# Side-chain replacements in a nanobody against a HIT family protein

The surface that this nanobody (VHH) covers on its target, a HIT family protein from the Patescibacteria group, is made mostly of loops, with contributions from helix and strand. It presents isoleucine, leucine and phenylalanine side chains alongside charged residues, histidines and backbone groups available for hydrogen bonding. All structures and binding effects described here are computed, and none has been measured.

Target sequence: MSLKIKRLTDKLEEVEDCIFCKIASGEIPCYKIWEDENYLAFLDIKPVAEGHTLVIPKKHYRWVWDLPRRQPVGGQGGPNYSEYWEKVREVKNLLDKKFHPEWVEIKVIGIDVPHAHIHLIPHCQIKAVAD

Starting nanobody: EVQLVESGGGLVQPGRSLTLSCAASGFTISGALAGWYRQAPGKQRELVAAILRNLIEYADSVKGRFTISRDNAKNSIYLQMNSLRPEDTALYYCAIVSASDSPYGTGYGDVYWGQGTQVTVSS

This is the structural model for those sequences.
Amino acid sequence: MSLKIKRLTDKLEEVEDCIFCKIASGEIPCYKIWEDENYLAFLDIKPVAEGHTLVIPKKHYRWVWDLPRRQPVGGQGGPNYSEYWEKVREVKNLLDKKFHPEWVEIKVIGIDVPHAHIHLIPHCQIKAVAD
Amino acid sequence: EVQLVESGGGLVQPGRSLTLSCAASGFTISGALAGWYRQAPGKQRELVAAILRNLIEYADSVKGRFTISRDNAKNSIYLQMNSLRPEDTALYYCAIVSASDSPYGTGYGDVYWGQGTQVTVSS
């Protein structure tokens, strides 16, 4: 039983032209890897490697650094900076199970889509260089 | 100039078929994420079908009846709609997310929408 659908449809203060807000709300489709009430993981549409995944908060933040700190006792719920990184690790563990990579590259770039996102790029076996 | 032009809509009887086309100009649809959406009067716009390379997704209400396809040579996407029902009556839009070649970002480019083509299924 999931609250994800209710939070996805209830309200996100979206930037009008942000494609990741539209993906988070379901307006634009994605190949979903994982989701909970505050976060979404989905495939990049032009992957660097098989399984190249983007992890985003559903709520719009311009930068990863803009997610708030964990609130004091009695504060409102919602995404926060430390939780976001814990979810990124959960998604990395899913990618390990799905793709069995040798290692997983992680990047924070953020220039082209103005919505916080973290890249996870699984790197599978490297072909031997021909001599 | 970038444009998406839908065509193929019309009035048809229940049980019949239609093929919608969405022709893109001003950019190449190869590698793009493409989808068909519909909006019935008084309802919110909903996804009908989406295609990304060899990955295809359908709304549950149209599975088995509708088929999305892409023709890179004609720079177009299509929606074959079979076994049409009155509840399929809606304004149908195509949407395309272009692929970006930026080495410093995601592969997500710009979002383009068509103007819509009306499909009416009535006795």

Residues are numbered sequentially along each chain, without an antibody numbering scheme. Each trial makes replacements in the reference, the best design so far, and is compared with it. The starting nanobody is the first reference.

## CDR3 and the hydrophobic patch

The first trial, Y108L, replaces a CDR3 tyrosine that lies against the target's Ile19, Phe20, Ile23, Phe42, Asp44, Ile45 and Leu54 and hydrogen-bonds to the backbone of its Leu43. The variant is predicted to bind more weakly. It cannot be placed reliably on the target, so its contacts are unknown, but leucine may be too small to fill the space of the ring.

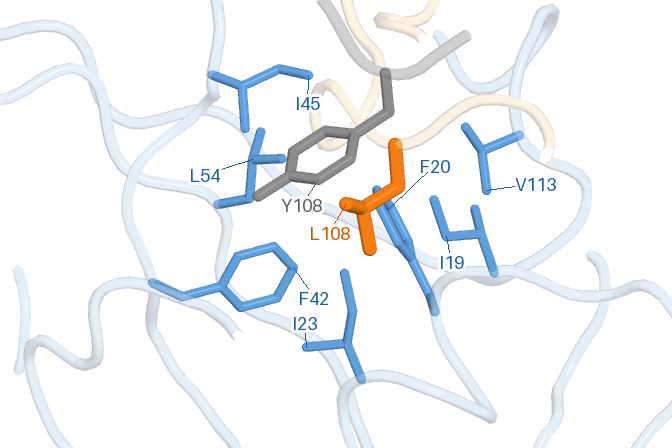
Y108L is overlaid on the reference pose, with the old side chain gray, the new one orange and target residues, including Ile19, Phe20 and Phe42, blue. These views use one predicted model apiece and draw its polar contacts as dashes; only those that persist from model to model count as bonds in the text.

S98P+V111D alters two other CDR3 residues: Ser98, which grazes target Ile45, and Val111, which rests on target Ile19 and Ile28. Weaker binding is predicted, with no dependable bound structure. A carboxylate beside isoleucines could be costly, as could a proline that constrains the loop, and the trial does not separate the two.

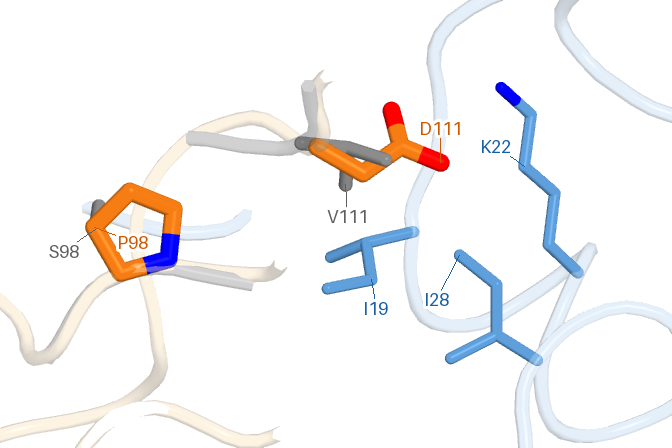
S98P+V111D is overlaid on the reference pose near target Ile19, Lys22 and Ile28.

Y108D puts aspartate where the binder's tyrosine meets the hydrophobic patch around target Phe20 and Phe42. This design is predicted to bind more weakly, and its position is uncertain. Aspartate offers little nonpolar surface and would probably have to shed water without finding a compensating charge.

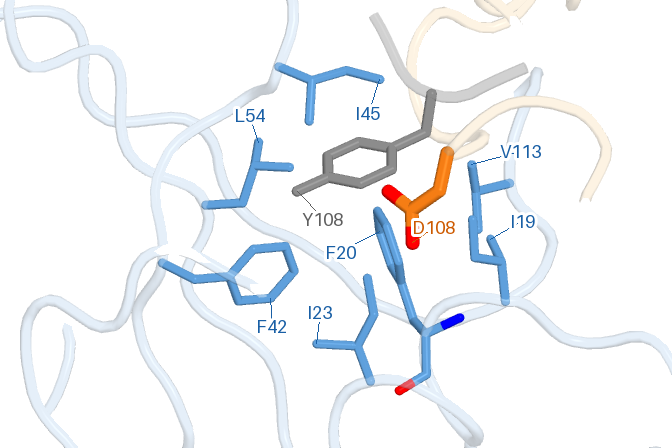
Y108D is superimposed on the reference pose among target Phe20, Ile23, Phe42 and Leu54.

V97I lengthens a CDR3 valine in marginal contact with target Ile19, Ile28 and Ile45. Predicted binding is essentially unchanged, and the replacement is not kept. The isoleucine packs against those same residues, and the binder's framework Tyr37 gains packing and a hydrogen bond to the backbone at target Ile28. The contacts do not explain why this brings no benefit.

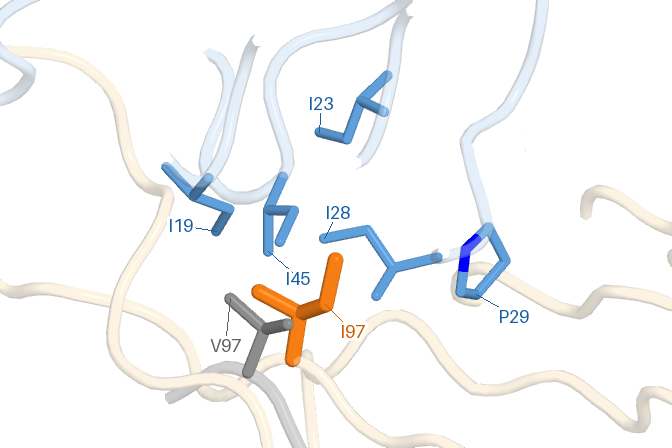
V97I is shown with target Ile19, Ile28, Pro29 and Ile45.

G31V+Y108M changes CDR1 Gly31, which only brushes target Ile45, together with the binder's tyrosine in the hydrophobic patch. The pair is predicted to bind more weakly and yields no trustworthy pose. Flexible methionine may be a poor substitute for a flat ring, although the valine could also contribute.

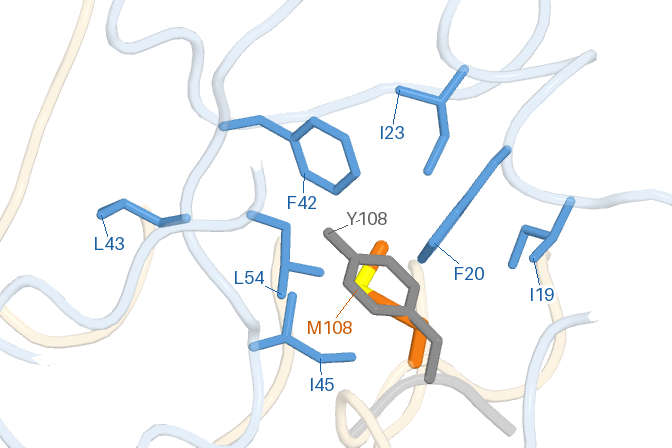
Y108M is shown among target Ile19, Phe20, Phe42 and Leu43.

G105P replaces a CDR3 glycine that lightly touches target Asp112 and His119. The variant is predicted to bind about as tightly as the reference, which stays in place. Proline contacts target Ile109 and His119, while binder Tyr37 and Tyr104 pick up target Ile28 and Ile111, respectively. Loss of the salt bridge between binder Asp101 and target Lys46 may offset these gains.

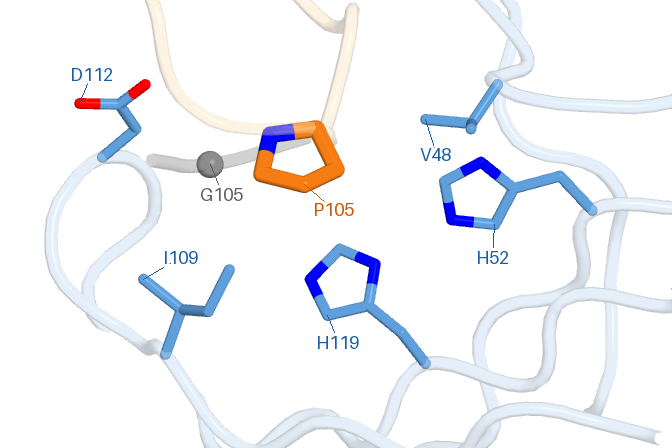
G105P appears beside target Ile109, Asp112 and His119.

## The target loops around Tyr31, Ile45 and Asp112

E57Q exchanges a carboxylate for an amide at a CDR2 position that has no persistent contact with the target. The result is predicted to bind far more tightly and becomes the reference. The glutamine lies against target Tyr31 and hydrogen-bonds to the backbone of target Lys32. Elsewhere, binder Tyr37 bonds to the backbone of target Ile28, and binder Tyr104 meets target Ile111. A plausible reason is that an amide, unlike a carboxylate, can donate a hydrogen bond and is easier to bury.

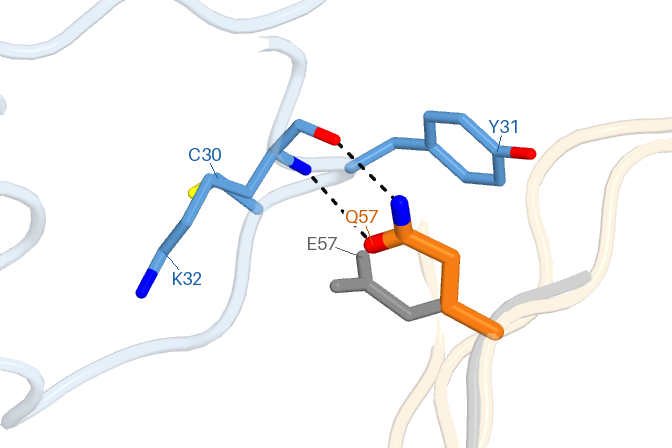
E57Q is shown near target Cys30, Tyr31 and Lys32, with the old binder overlaid on the new pose.

V97Y+G107S enlarges binder Val97, now resting on target Pro29 and Ile45, and binder Gly107, whose backbone bonds to target Asp44. The prediction is for weaker binding. The tyrosine adds contact with target Ile28 and a bond to the Pro29 backbone, and the serine bonds to target Asp44 and the Lys46 backbone. However, binder Leu33 leaves target Pro29, and binder Tyr37 and Arg53 lose bonds to the target backbone at Gly26 and Ile45. Added bulk at either position may displace these neighbours.

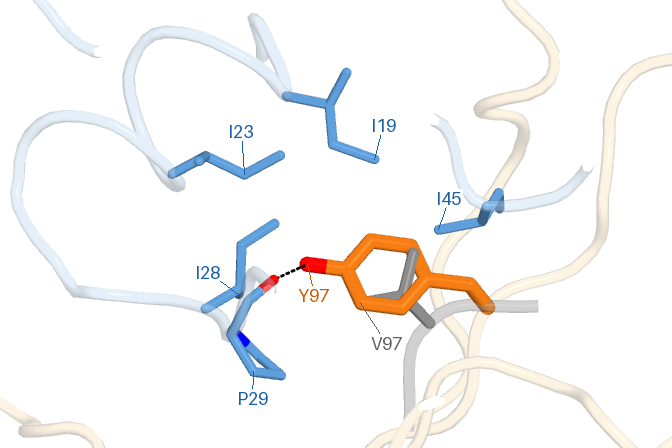
V97Y is drawn with target Ile28, Pro29 and Ile45.

L55I+Y108I places isoleucine at CDR2 Leu55, which touches target Tyr31, and at the binder's tyrosine in the hydrophobic patch. This variant is predicted to bind far more weakly, and no reliable complex emerges. Neither replacement is isolated, but the result agrees with the other losses of the tyrosine and suggests that hydrophobicity alone is insufficient there.

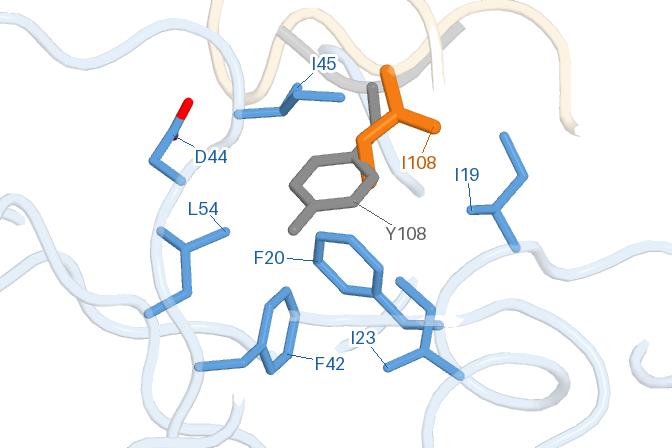
Y108I is shown among target Phe20, Ile23, Phe42 and Ile45.

L33I+Y104D changes CDR1 Leu33, which sits on target Pro29, Cys30 and Ile45, and CDR3 Tyr104, which touches target Ile111. The design is predicted to bind more tightly, and both replacements join E57Q in the reference. The isoleucine additionally reaches target Tyr31. The aspartate hydrogen-bonds to the target's His117 and to the backbone of its Gly110, Ile111 and Asp112, while its own backbone bonds to target Asp112 and His119. Successive backbone NH groups can cradle an anion, which may outweigh repulsion from target Asp112. The share of each replacement in the gain remains unknown.

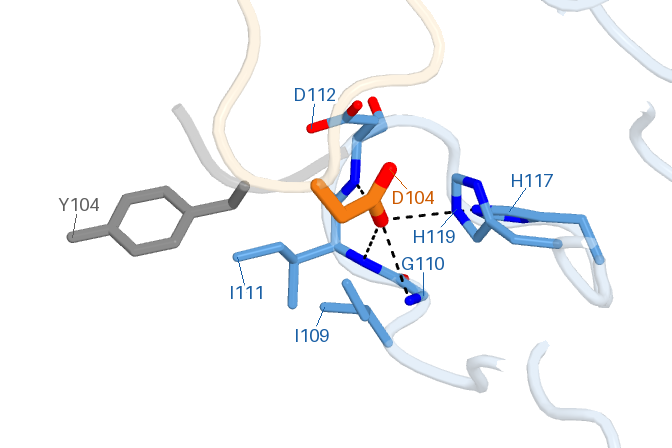
Y104D is shown with target Gly110, Ile111, Asp112, His117 and His119.

A50Y+I56N alters two CDR2 residues with only glancing contacts, Ala50 with target Pro29 and Cys30, and Ile56 with target Tyr31. Much weaker binding is predicted. The tyrosine packs along target Pro29 to Tyr31 and bonds to the Cys30 backbone, while the asparagine stays peripheral. Binder Asp104 loses its bonds to target His117 and His119, so the larger ring may shift the nanobody at the expense of CDR3, though an effect of the asparagine cannot be excluded.

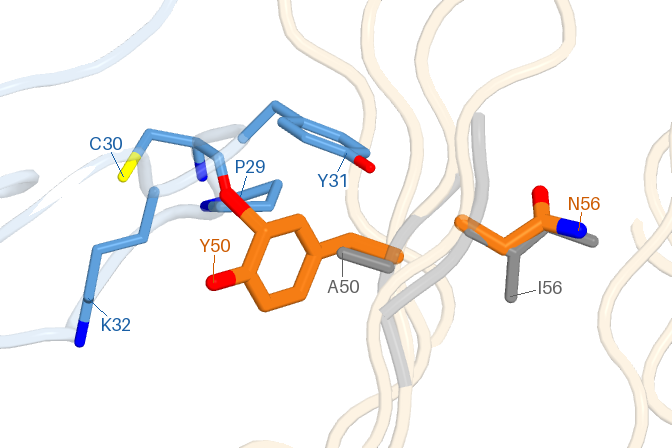
A50Y+I56N appears beside target Pro29, Cys30, Tyr31 and Lys32.

G107L adds a branched side chain to a binder glycine that now just skims target Asp44, Ile45, Lys46 and Asp112. The variant is predicted to bind far more weakly. Leucine meets target Asp112, but binder Ile33 leaves target Tyr31 and binder Arg53 loses its bond to the backbone of target Ile45. That bond also disappears in V97Y+G107S, suggesting that there is little room for a side chain here.

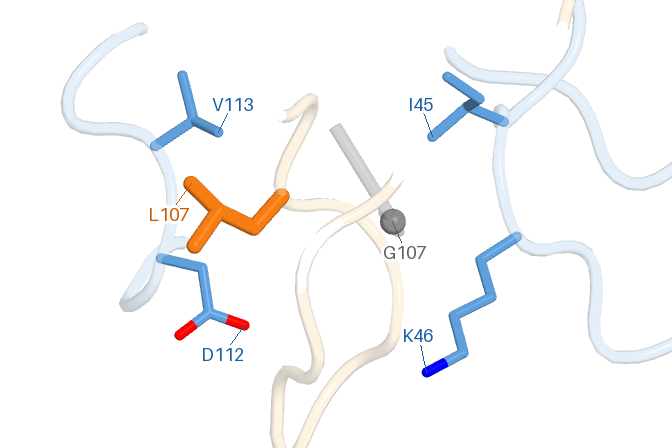
G107L is drawn with target Ile45, Lys46, Asp112 and Val113.

## The histidine site and the surrounding surface

I56P+T106G replaces binder Ile56, at the fringe of target Tyr31, and binder Thr106, which contacts target Phe20, Leu54, Asp112 and His117 and hydrogen-bonds with target Ile45 and Asp112. Tighter binding is predicted, and both replacements pass into the reference. The proline remains peripheral, and the glycine keeps only the backbone bond with target Ile45. Binder Asp104 gains packing and a backbone bond with target His117, and binder Leu52 meets target Ile45. Removing the threonine side chain may let CDR3 settle against the histidine, or proline may stiffen CDR2 favorably.

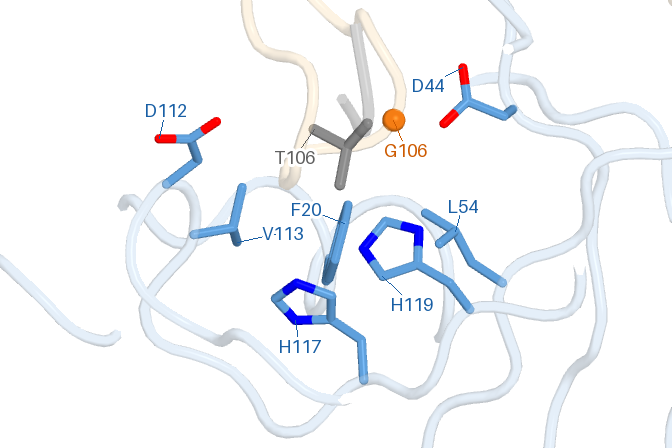
T106G is shown with target Phe20, Leu54, Asp112 and His117.

L52I+D104P changes binder Leu52, which lies on target Tyr31, Leu43 and Ile45, and binder Asp104, which bonds to the target's histidines and its backbone from Gly110 to Asp112. The pair is predicted to bind more weakly. The isoleucine no longer reaches target Ile45, and the proline only grazes target Asp112. Proline has neither a carboxylate nor a backbone NH, so the lost hydrogen bonds are a likely cause, though perhaps not the only one.

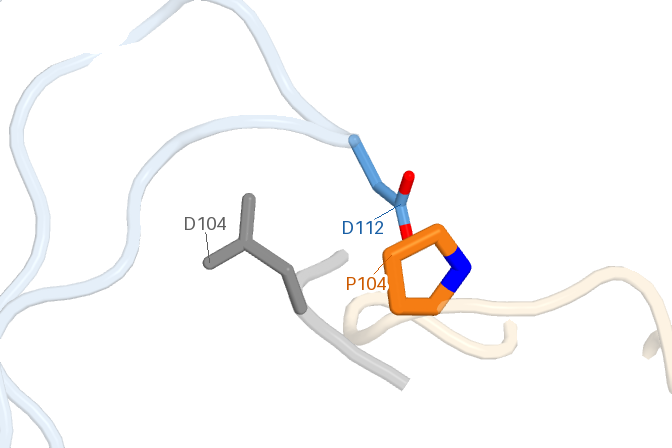
D104P is shown beside target Asp112, with the old binder overlaid on the new pose.

I33V+D104L shortens binder Ile33, which spans target Pro29 to Tyr31 and Ile45, and makes the same hydrogen-bonding aspartate nonpolar. Predicted binding weakens. Valine falls short of target Tyr31, and leucine touches target Ile109 and Asp112 without any of the aspartate's hydrogen bonds. Tyrosine, proline and leucine thus all point to a preference for aspartate at binder position 104, although each comparison includes a second replacement.

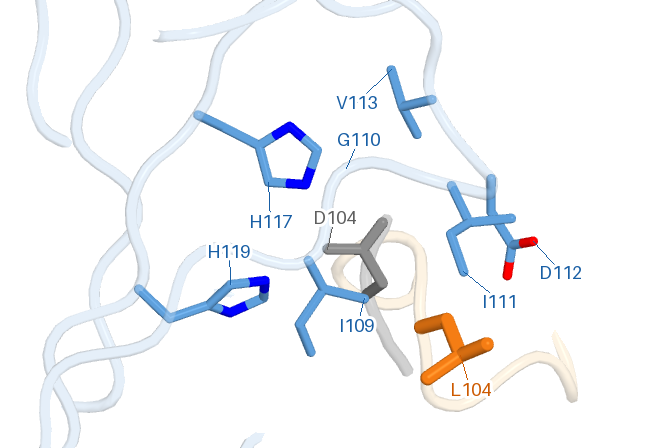
D104L appears among target Ile109, Asp112, His117 and His119.

S102N replaces a CDR3 serine that hydrogen-bonds to target Asp112. No appreciable change in binding is predicted, and the serine is retained. Asparagine packs against that aspartate instead, and the backbone of binder Gly105 loses its bond to it. These particular bonds may contribute little, or the packing may compensate.

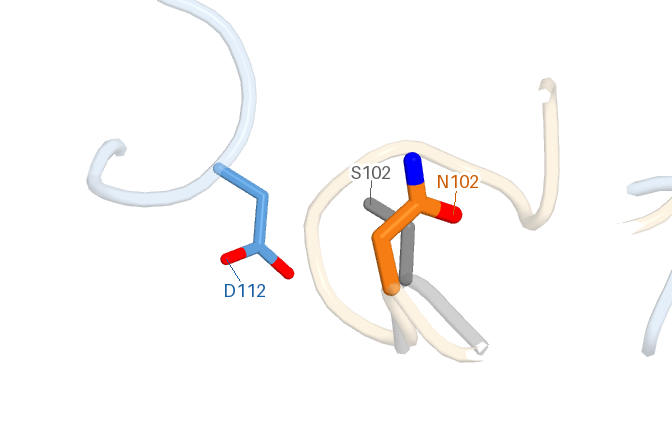
S102N is drawn next to target Asp112.

V97W+Y108R changes binder Val97, now on target Ile28 and Pro29, and binder Tyr108, now against target Ile19, Ile23, Phe42 and Ile45. The variant is predicted to bind far more weakly and has no credible placement. Arginine would bring a charge into the hydrophobic patch and tryptophan may crowd its edge, so either could be responsible.

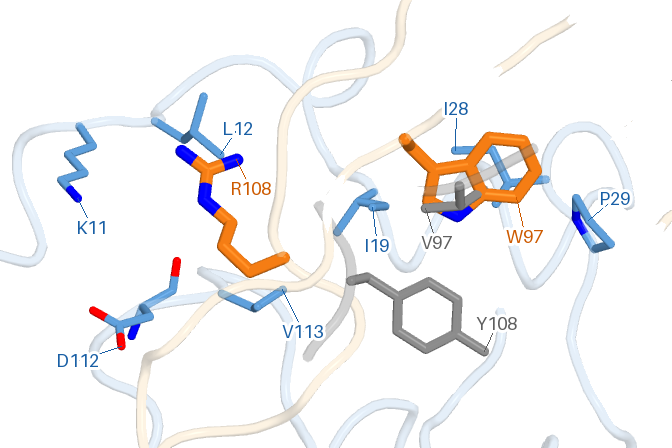
V97W+Y108R is shown with target Ile19, Ile28, Pro29 and Asp112.

## The interface as a whole

The best design of the series carries L33I+I56P+E57Q+Y104D+T106G. It is predicted to bind far more tightly than the starting nanobody, and its interface is modelled with confidence.

Final nanobody: EVQLVESGGGLVQPGRSLTLSCAASGFTISGAIAGWYRQAPGKQRELVAAILRNLPQYADSVKGRFTISRDNAKNSIYLQMNSLRPEDTALYYCAIVSASDSPDGGGYGDVYWGQGTQVTVSS

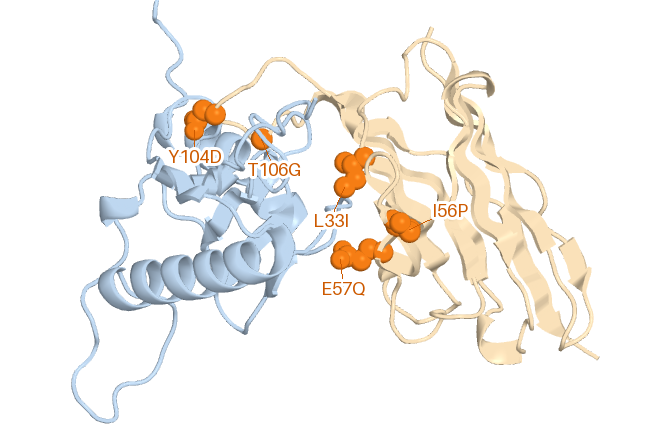
The whole final complex is shown with the target pale blue, the binder pale orange and the side chains that differ from the start as orange spheres.

The predictions favor a binder that meets each part of this surface with a different chemistry. At the hydrophobic patch they favor tyrosine at binder position 108, since every variant lacking it fares worse. Along target Pro29 to Lys32 they favor a neutral amide at binder position 57, the only gain traced to a single replacement, supported by binder Ile33, Tyr37, Leu52 and Leu55. At the target's histidines and its backbone from Gly110 to Asp112, paired replacements point to a small, hydrogen-bonding aspartate at binder position 104. Binder Arg53 and Asp101 add polar links to target Ile45 and Lys46, although neither is varied.

The predictions also favor glycine at binder position 107, and glycine at 106 together with proline at 56. Valine or isoleucine suffices at 97, while 102 and 105 tolerate the replacements tried. Features to avoid appear to be charge against the hydrophobic patch and bulky side chains at binder positions 50, 97 and 107, where new local contacts can come at the cost of hydrogen bonds elsewhere in the interface.